User: How does this starting minibinder sit on its target, 3-hydroxyacyl-ACP dehydratase from Reichenbachiella?

Target: MNNFHDLITFGDLRREEDEYVVPLTIDATHDVFDGHFPQHPVLPGVVTMEVLRRALELATQQKLRLSTAANIKFLGMIDPRATPEMVMRFSVTDSDDGLKVKASLRAAGDDSIVFKQQATFHVY

Starting design: SNESLAELFFKAIKAAKKIVREGDESKKEEVRELVELFKKEAKKLGVELPPIDYAPFDEVLKR

Structure prediction before any mutation:
């Protein structure tokens, strides 16, 4: 097992109205899936949260840590062999308490939402 | 300063794999400590992760 870098590859970040949009690809052969689970790979929920944090760092060019999470919804299991290509959509609002974020992770093929999160991040 | 939840998860998975693949039971306490820290940090952040994230750890720790 190496790190998140080898598991998720981001494509080009873009803007669509008031959202950032970043495509990503999951490496279905990554070592994490040997333990999660043999023959039935499922992307861990904690990885989807880290995808958002890293996507935010791409968009803002700042080092960010989660301060609090709200309204996290894991809406479906992600089989990286079936849906290796996904899209993260997110909006960011500056506030006195930090960066307030609303995000969804979607399958690229049919735009189905598998993860949603509202959260506050801080610069560190 | 502190490791992210994802970093803790990957450390715990690595330790759990040594138990399963190599029979290295000396890693059991490491898995327990990492999972305990992971749960503490998740609670502090208001994060409730799905049960499937914990399943590999539950499996090696009940043995």
């Amino acid at each position: 097992m190496n790190n998140f870098h080898d598991l998720i590859t981001f494509g080009d970040l873009r803007r669509e109205e008031d959202e950032y949009v970043v495509p990503l690809t999951i490496d279905a052969t990554h070592d994490v899936f040997d333990g999660h689970f043999p023959q039935h790979p499922v992307l861990p929920g904690v990885v989807t949260m880290e995808v958002l944090r890293r996507a935010l760092e791409l968009a803002t060019q700042q080092k960010l840590r989660l301060s609090t999470a709200a309204n996290i919804k894991f809406l479906g299991m992600i089989d990286p062999r079936a849906t290796p290509e996904m899209v993260m959509r997110f909006s960011v609002t500056d506030s006195d308490d930090g960066l307030k974020v609303k995000a969804s992770l979607r399958a690229a093929g049919d735009d189905s939402i598998v993860f949603k999160q509202q959260a506050t991040f801080h610069v560190y | 300063s502190n490791e992210s939840l994802a970093e803790l998860f990957f450390k715990a998975i690595k330790a759990a794999k040594k138990i399963v693949r190599e029979g290295d039971e000396s890693k059991k306490e490491e898995v327990r400590e990492l999972v305990e820290l992971f749960k503490k940090e998740a609670k502090k952040l208001g994060v409730e992760l799905p049960p499937i994230d914990y399943a590999p750890f539950d499996e090696v720790l009940k043995r």

Expert: Binder helix 1 lays Ala6, Phe9 and Phe10 on a largely nonpolar target surface that includes Val32, Pro44, Val46 and Val47. Binder Leu45 and the loop after it run past target Leu66, Ala69, Ile72 and Phe74, while helix 3 covers target Gly35 to Phe37. All structures and effects here are predictions, with no measurements behind them.

Each variant is compared with the parent, the best design so far, and its substitutions carry forward only if it is predicted to bind better.

User: Does Ala55Tyr improve binding, or is it a liability?

Expert: Neither; it's predicted to be neutral. Alanine in helix 3 already touches target Phe37, and the much larger tyrosine finds no additional partner.

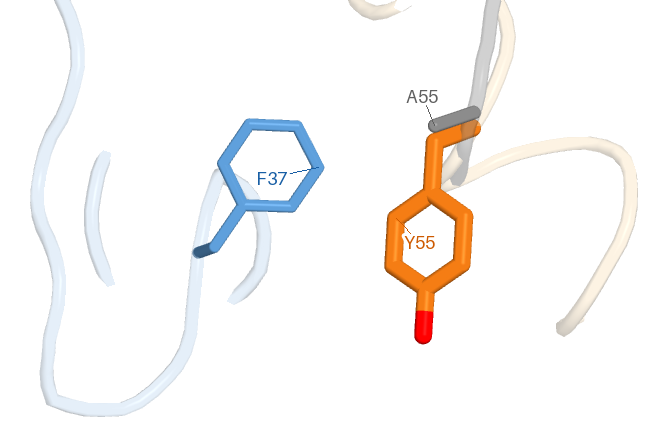
Ala55Tyr beside target Phe37, with the old side chain gray, the new one orange and target residues blue. In every panel, a dashed line is a polar contact in that particular model; only those that persist from model to model count as bonds in the text.

User: Would a variant with Glu3Lys and Phe9Leu be preferred over the parent?

Expert: No, the parent is predicted to bind far better. Binder Glu3 only grazes target Arg65, and lysine, which shares the arginine's charge, makes no lasting contact. Leu9 still meets target Pro44 and Val46, but binder Pro50 loses target Gly45 and binder Ile52 stops packing against target His36. This pair alone cannot apportion the blame.

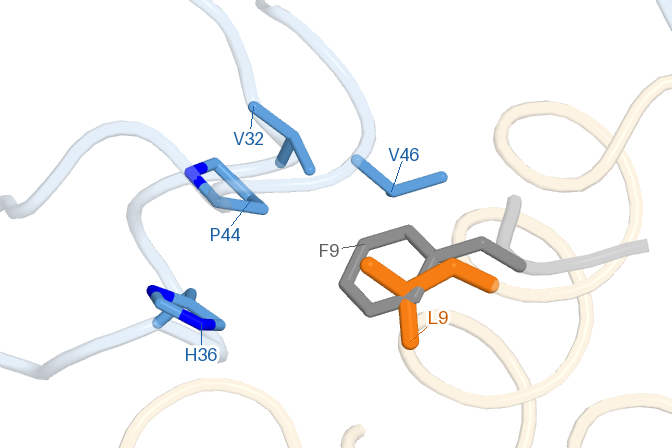
Phe9Leu with target Val32, His36, Pro44 and Val46.

User: Estimate whether Phe10Leu with Leu45Ala improves, impairs or maintains binding.

Expert: It likely impairs binding. Binder Phe10 spans target Leu7, Val32 and Val47, whereas leucine reaches only Val32. Ala45 keeps the contact with target Leu66 and the backbone hydrogen bond to target Ala69, but binder Ile52 loses its hold on target His36. Lost nonpolar bulk is a plausible cause, at either position.

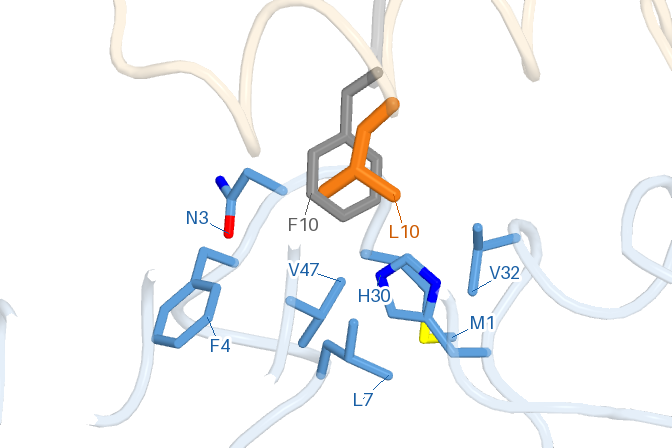
Phe10Leu with target Phe4, Leu7, His30, Val32 and Val47.

User: Is Pro50Tyr a help or a liability?

Expert: A large liability, as modelled. This loop proline rests on target Gly45 and Phe74. Tyrosine keeps Phe74 and even hydrogen-bonds to its backbone, but leaves Gly45. Proline's compact ring probably fits closely against the glycine while stiffening the loop.

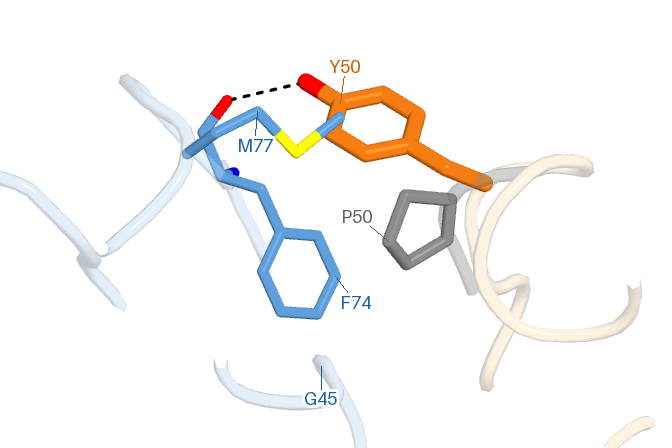
Pro50Tyr with target Gly45, Phe74 and Met77.

User: Would the Val47Met variant engage the target better than the parent?

Expert: No, the predictions favor the parent. The binder's loop valine sits against target Met49 and Ile72. Methionine keeps both and adds target Ala69, yet binder Ile52 stops packing on target His36 and Val42. The longer, more flexible chain may seat the loop less well.

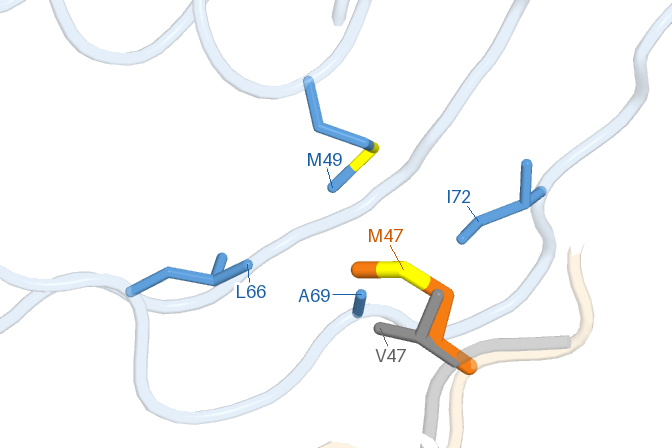
Val47Met with target Met49, Leu66, Ala69 and Ile72.

User: What is your estimate for Val47Glu?

Expert: It likely impairs binding. Glutamate gives up target Met49 and Ile72, and the binder shifts position. Binder Leu49 comes off target Val46 and Phe74, and binder Pro50 off target Gly45. A charge presumably suits this greasy patch poorly.

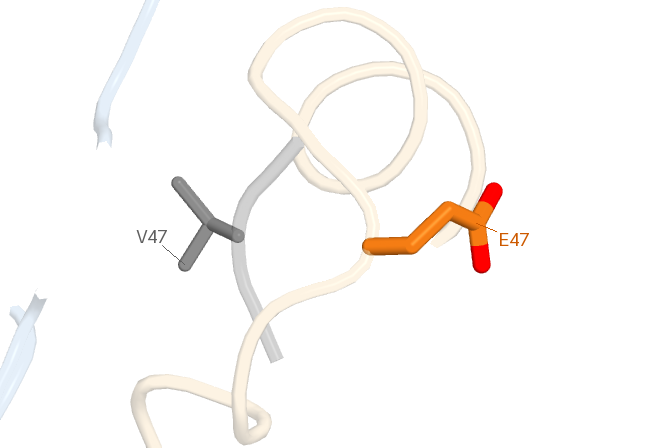
Val47Glu with the old binder overlaid on the new pose and no target residue near enough to draw.

User: Does Leu45Ile improve binding or hurt it?

Expert: Neither; binding is predicted to stay about the same. At this helix 2 position, isoleucine keeps target Leu66 and the backbone hydrogen bond to target Ala69, and also touches target Ser67. A bond between backbones can plausibly survive such a conservative swap.

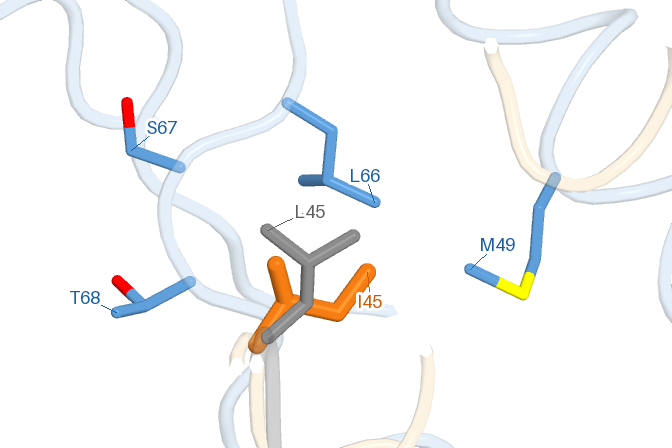
Leu45Ile with target Met49, Leu66, Ser67 and Thr68.

User: Would Pro50Phe be preferred over the parent?

Expert: No, it is expected to bind far worse. Like tyrosine, phenylalanine keeps target Phe74 and loses Gly45. Binder Val47 also leaves target Ile72, and binder Ile52 loses both its packing and its hydrogen bond with target His36. Since both aromatics fare badly, tyrosine's hydroxyl is unlikely to be the problem.

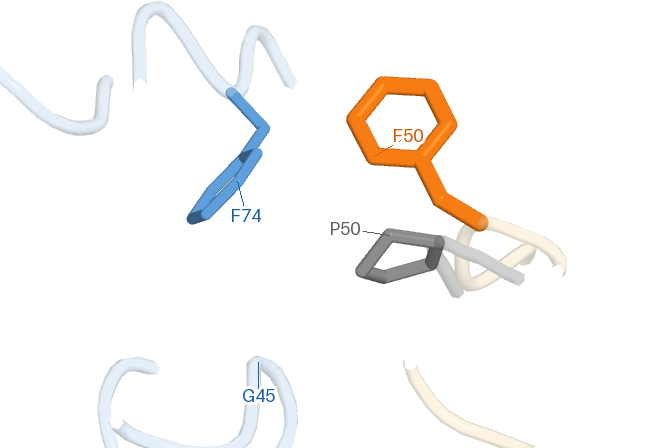
Pro50Phe with target Gly45 and Phe74.

User: Estimate the effect of Phe10Tyr together with Glu48Met.

Expert: The pair likely maintains binding. Tyr10 keeps target Val32 and trades Leu7 and Val47 for Asn3, His30 and Asp31, hydrogen-bonding to the aspartate. Polar gains may offset nonpolar losses. Binder residue 48, in the loop, only brushes target Phe74 with either side chain.

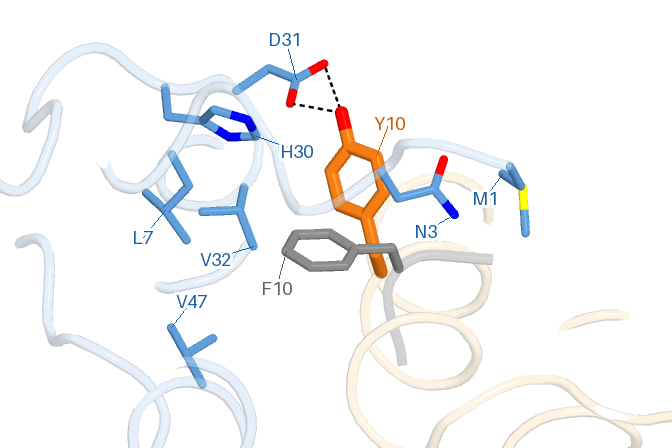
Phe10Tyr with target Asn3, Leu7, His30, Asp31, Val32 and Val47.

User: Is Phe38Val an improvement or a liability?

Expert: Neither, by prediction. The helix 2 phenylalanine touches target Val46, which valine no longer reaches. Binder Leu5 picks up target Val46 and Met49, perhaps compensating.

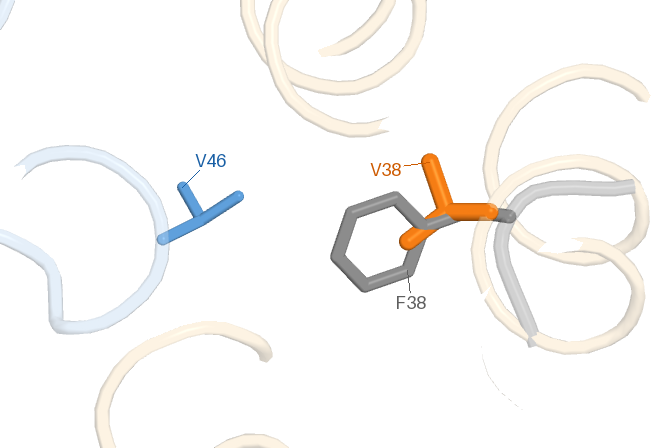
Phe38Val beside target Val46.

User: Would the Gly46Arg variant be preferred?

Expert: No; neither it nor the parent has a predicted edge. The binder's loop glycine skims target Ala69, and arginine only skims target Thr68 and Ala69, forming no salt bridge. The position seems peripheral.

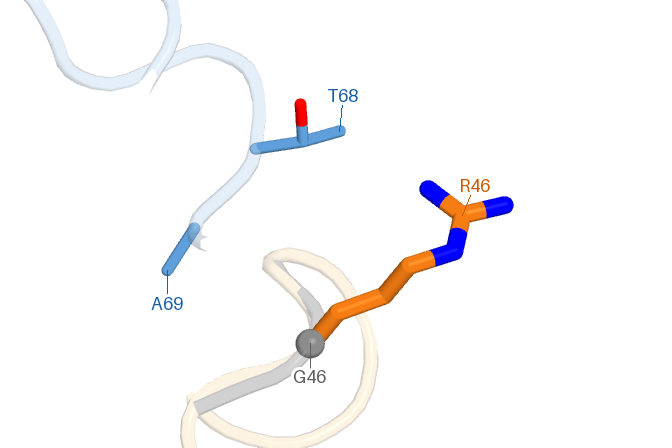
Gly46Arg with target Thr68 and Ala69.

User: Do Ala6Leu and Pro50Val together improve, impair or maintain binding?

Expert: They likely impair it. Binder Ala6 touches only target Glu50, and leucine adds target Phe4, Val46 and Val47. Val50, however, loses target Gly45, and binder Ile52 lets go of target His36. That echoes the other proline replacements, making Pro50Val the suspect, though it isn't isolated here.

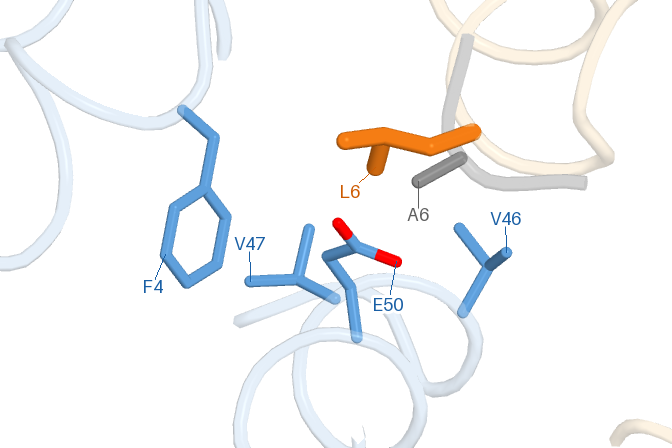
Ala6Leu with target Phe4, Val46, Val47 and Glu50.

User: Does Phe9Leu alone help, or is it a liability?

Expert: It's a predicted liability. The ring on helix 1 covers target Pro44 and Val46; here leucine holds only Val46. It touches both in the Glu3Lys pair, so the quality of an aromatic fit may matter more than reach. That pair fares worse still, suggesting Glu3Lys adds its own cost.

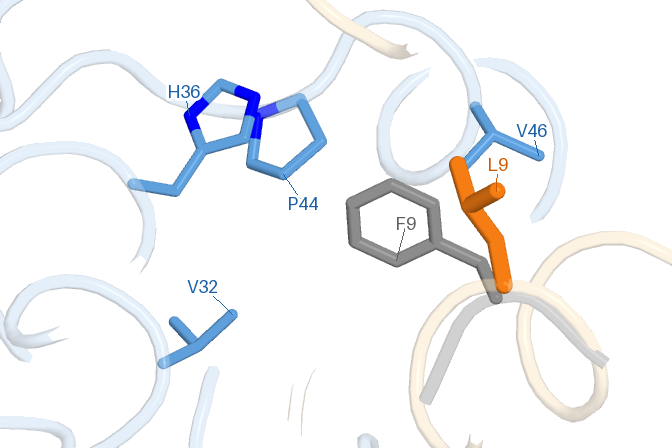
Phe9Leu with target Val32, His36, Pro44 and Val46.

User: Would Ala6Leu with Asp53Ile be preferred over the parent?

Expert: No, the parent is computed to bind better. Leu6 again adds target Phe4, Val46 and Val47. In helix 3, Asp53 lies against target Pro44 and Gly45 and hydrogen-bonds to the backbone of target Gly45 and Val46. Isoleucine's side chain cannot make those bonds and merely touches Val46. That loss probably matters, although leucine's own effect remains unknown.

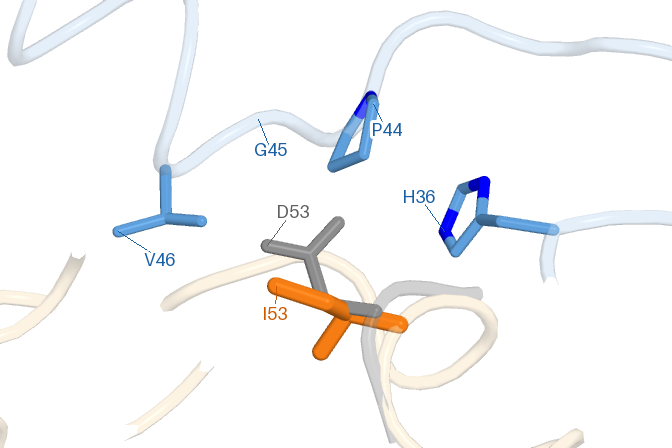
Asp53Ile with target His36, Pro44, Gly45 and Val46.

User: Estimate what Ala6Ile does to binding.

Expert: It likely improves binding, and this variant becomes the parent. Isoleucine keeps target Glu50 and extends to target Val46 and Val47, although binder Phe10 gives up the latter. It appears to fill nonpolar space that alanine leaves empty. Leucine reaches those residues too, but appears only alongside other substitutions, so the two cannot be ranked fairly.

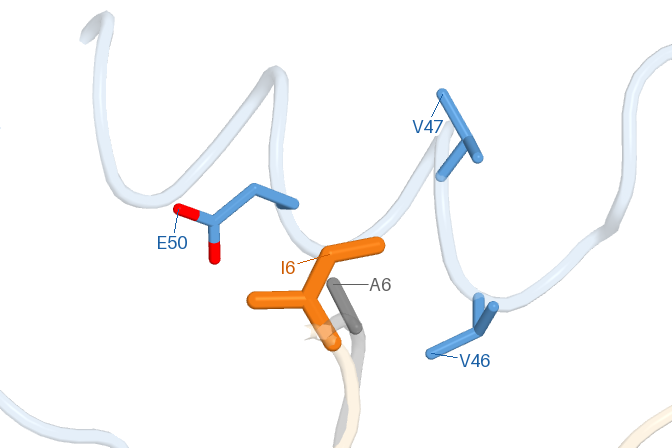
Ala6Ile with target Val46, Val47 and Glu50.

User: Does Ile13His improve binding, or is it a liability?

Expert: It's predicted to improve binding, so His13 joins Ile6 in the parent. Isoleucine at this helix 1 position has no consistent target partner. Histidine leans on target Val32 and hydrogen-bonds to its backbone, while binder Lys17 gains a salt bridge to target Asp34. A polar ring seems well suited to this edge of the nonpolar surface.

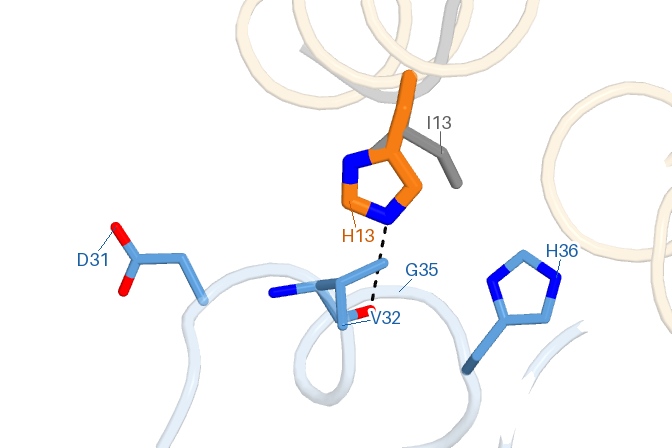
Ile13His with target Asp31, Val32, Gly35 and His36.

User: Would a variant with Phe10Trp and Ile52Ser be preferred over this parent?

Expert: Yes, it is predicted to bind better, and both substitutions are kept. In the parent, binder Phe10 touches target Asn2, Asn3, Phe4 and Val32; tryptophan touches Asn3, Leu7, His30 and Val32. Ser52 loses target Val42 but keeps Phe37 and the backbone hydrogen bond to His36.

Binder His13 switches its hydrogen bond to target Asp31, and binder Arg21 gains a salt bridge there, while binder Lys17 loses its bridge to target Asp34. The broader ring may fit this partly polar pocket well, but neither substitution can take sole credit.

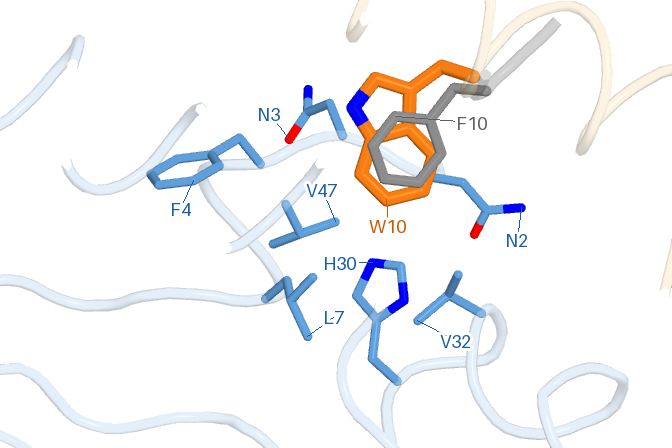
Phe10Trp with target Asn3, Phe4, Leu7, His30 and Val32.

User: Which design is best overall?

Expert: The one carrying Ala6Ile, Phe10Trp, Ile13His and Ile52Ser. It is predicted to bind far better than the starting design, with a confidently modelled interface.

Final design: SNESLIELFWKAHKAAKKIVREGDESKKEEVRELVELFKKEAKKLGVELPPSDYAPFDEVLKR

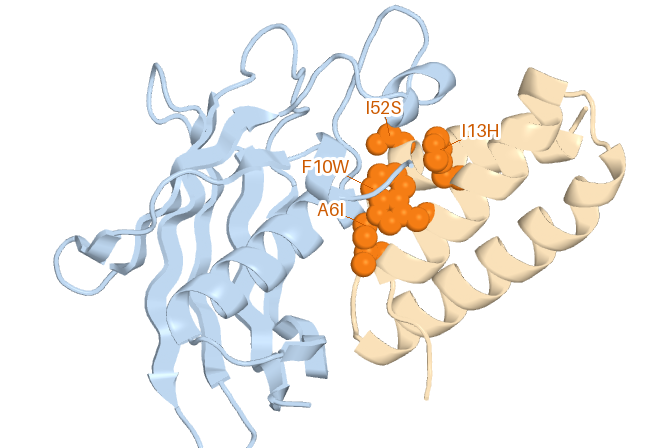
The whole final complex, with the target pale blue, the binder pale orange and side chains that differ from the start as orange spheres.

User: What does this target want from a binder?

Expert: On binder helix 1, the predictions favor isoleucine at 6 against target Val46 and Val47, phenylalanine at 9 over target Pro44 and Val46, and a large aromatic at 10 near target Val32, though position 10 is never varied alone. Further along, they favor histidine at 13, with binder Lys17 and Arg21 facing the target's acidic Asp31 and Asp34.

In the loop, they favor compact nonpolar residues: valine at 47 against target Met49 and Ile72, and proline at 50 on target Gly45 and Phe74. The best design also retains binder Asp53's hydrogen bonds to the target backbone, and bonds from the binder backbone at 45 and 52 to target Ala69 and His36. Binder positions 38, 46 and 55 tolerate the substitutions tried.

The predictions argue most strongly against an aromatic replacing binder Pro50, and also against leucine at 9 and methionine or glutamate at 47. On evidence from paired substitutions, they discourage lysine at 3 and isoleucine at 53 as well.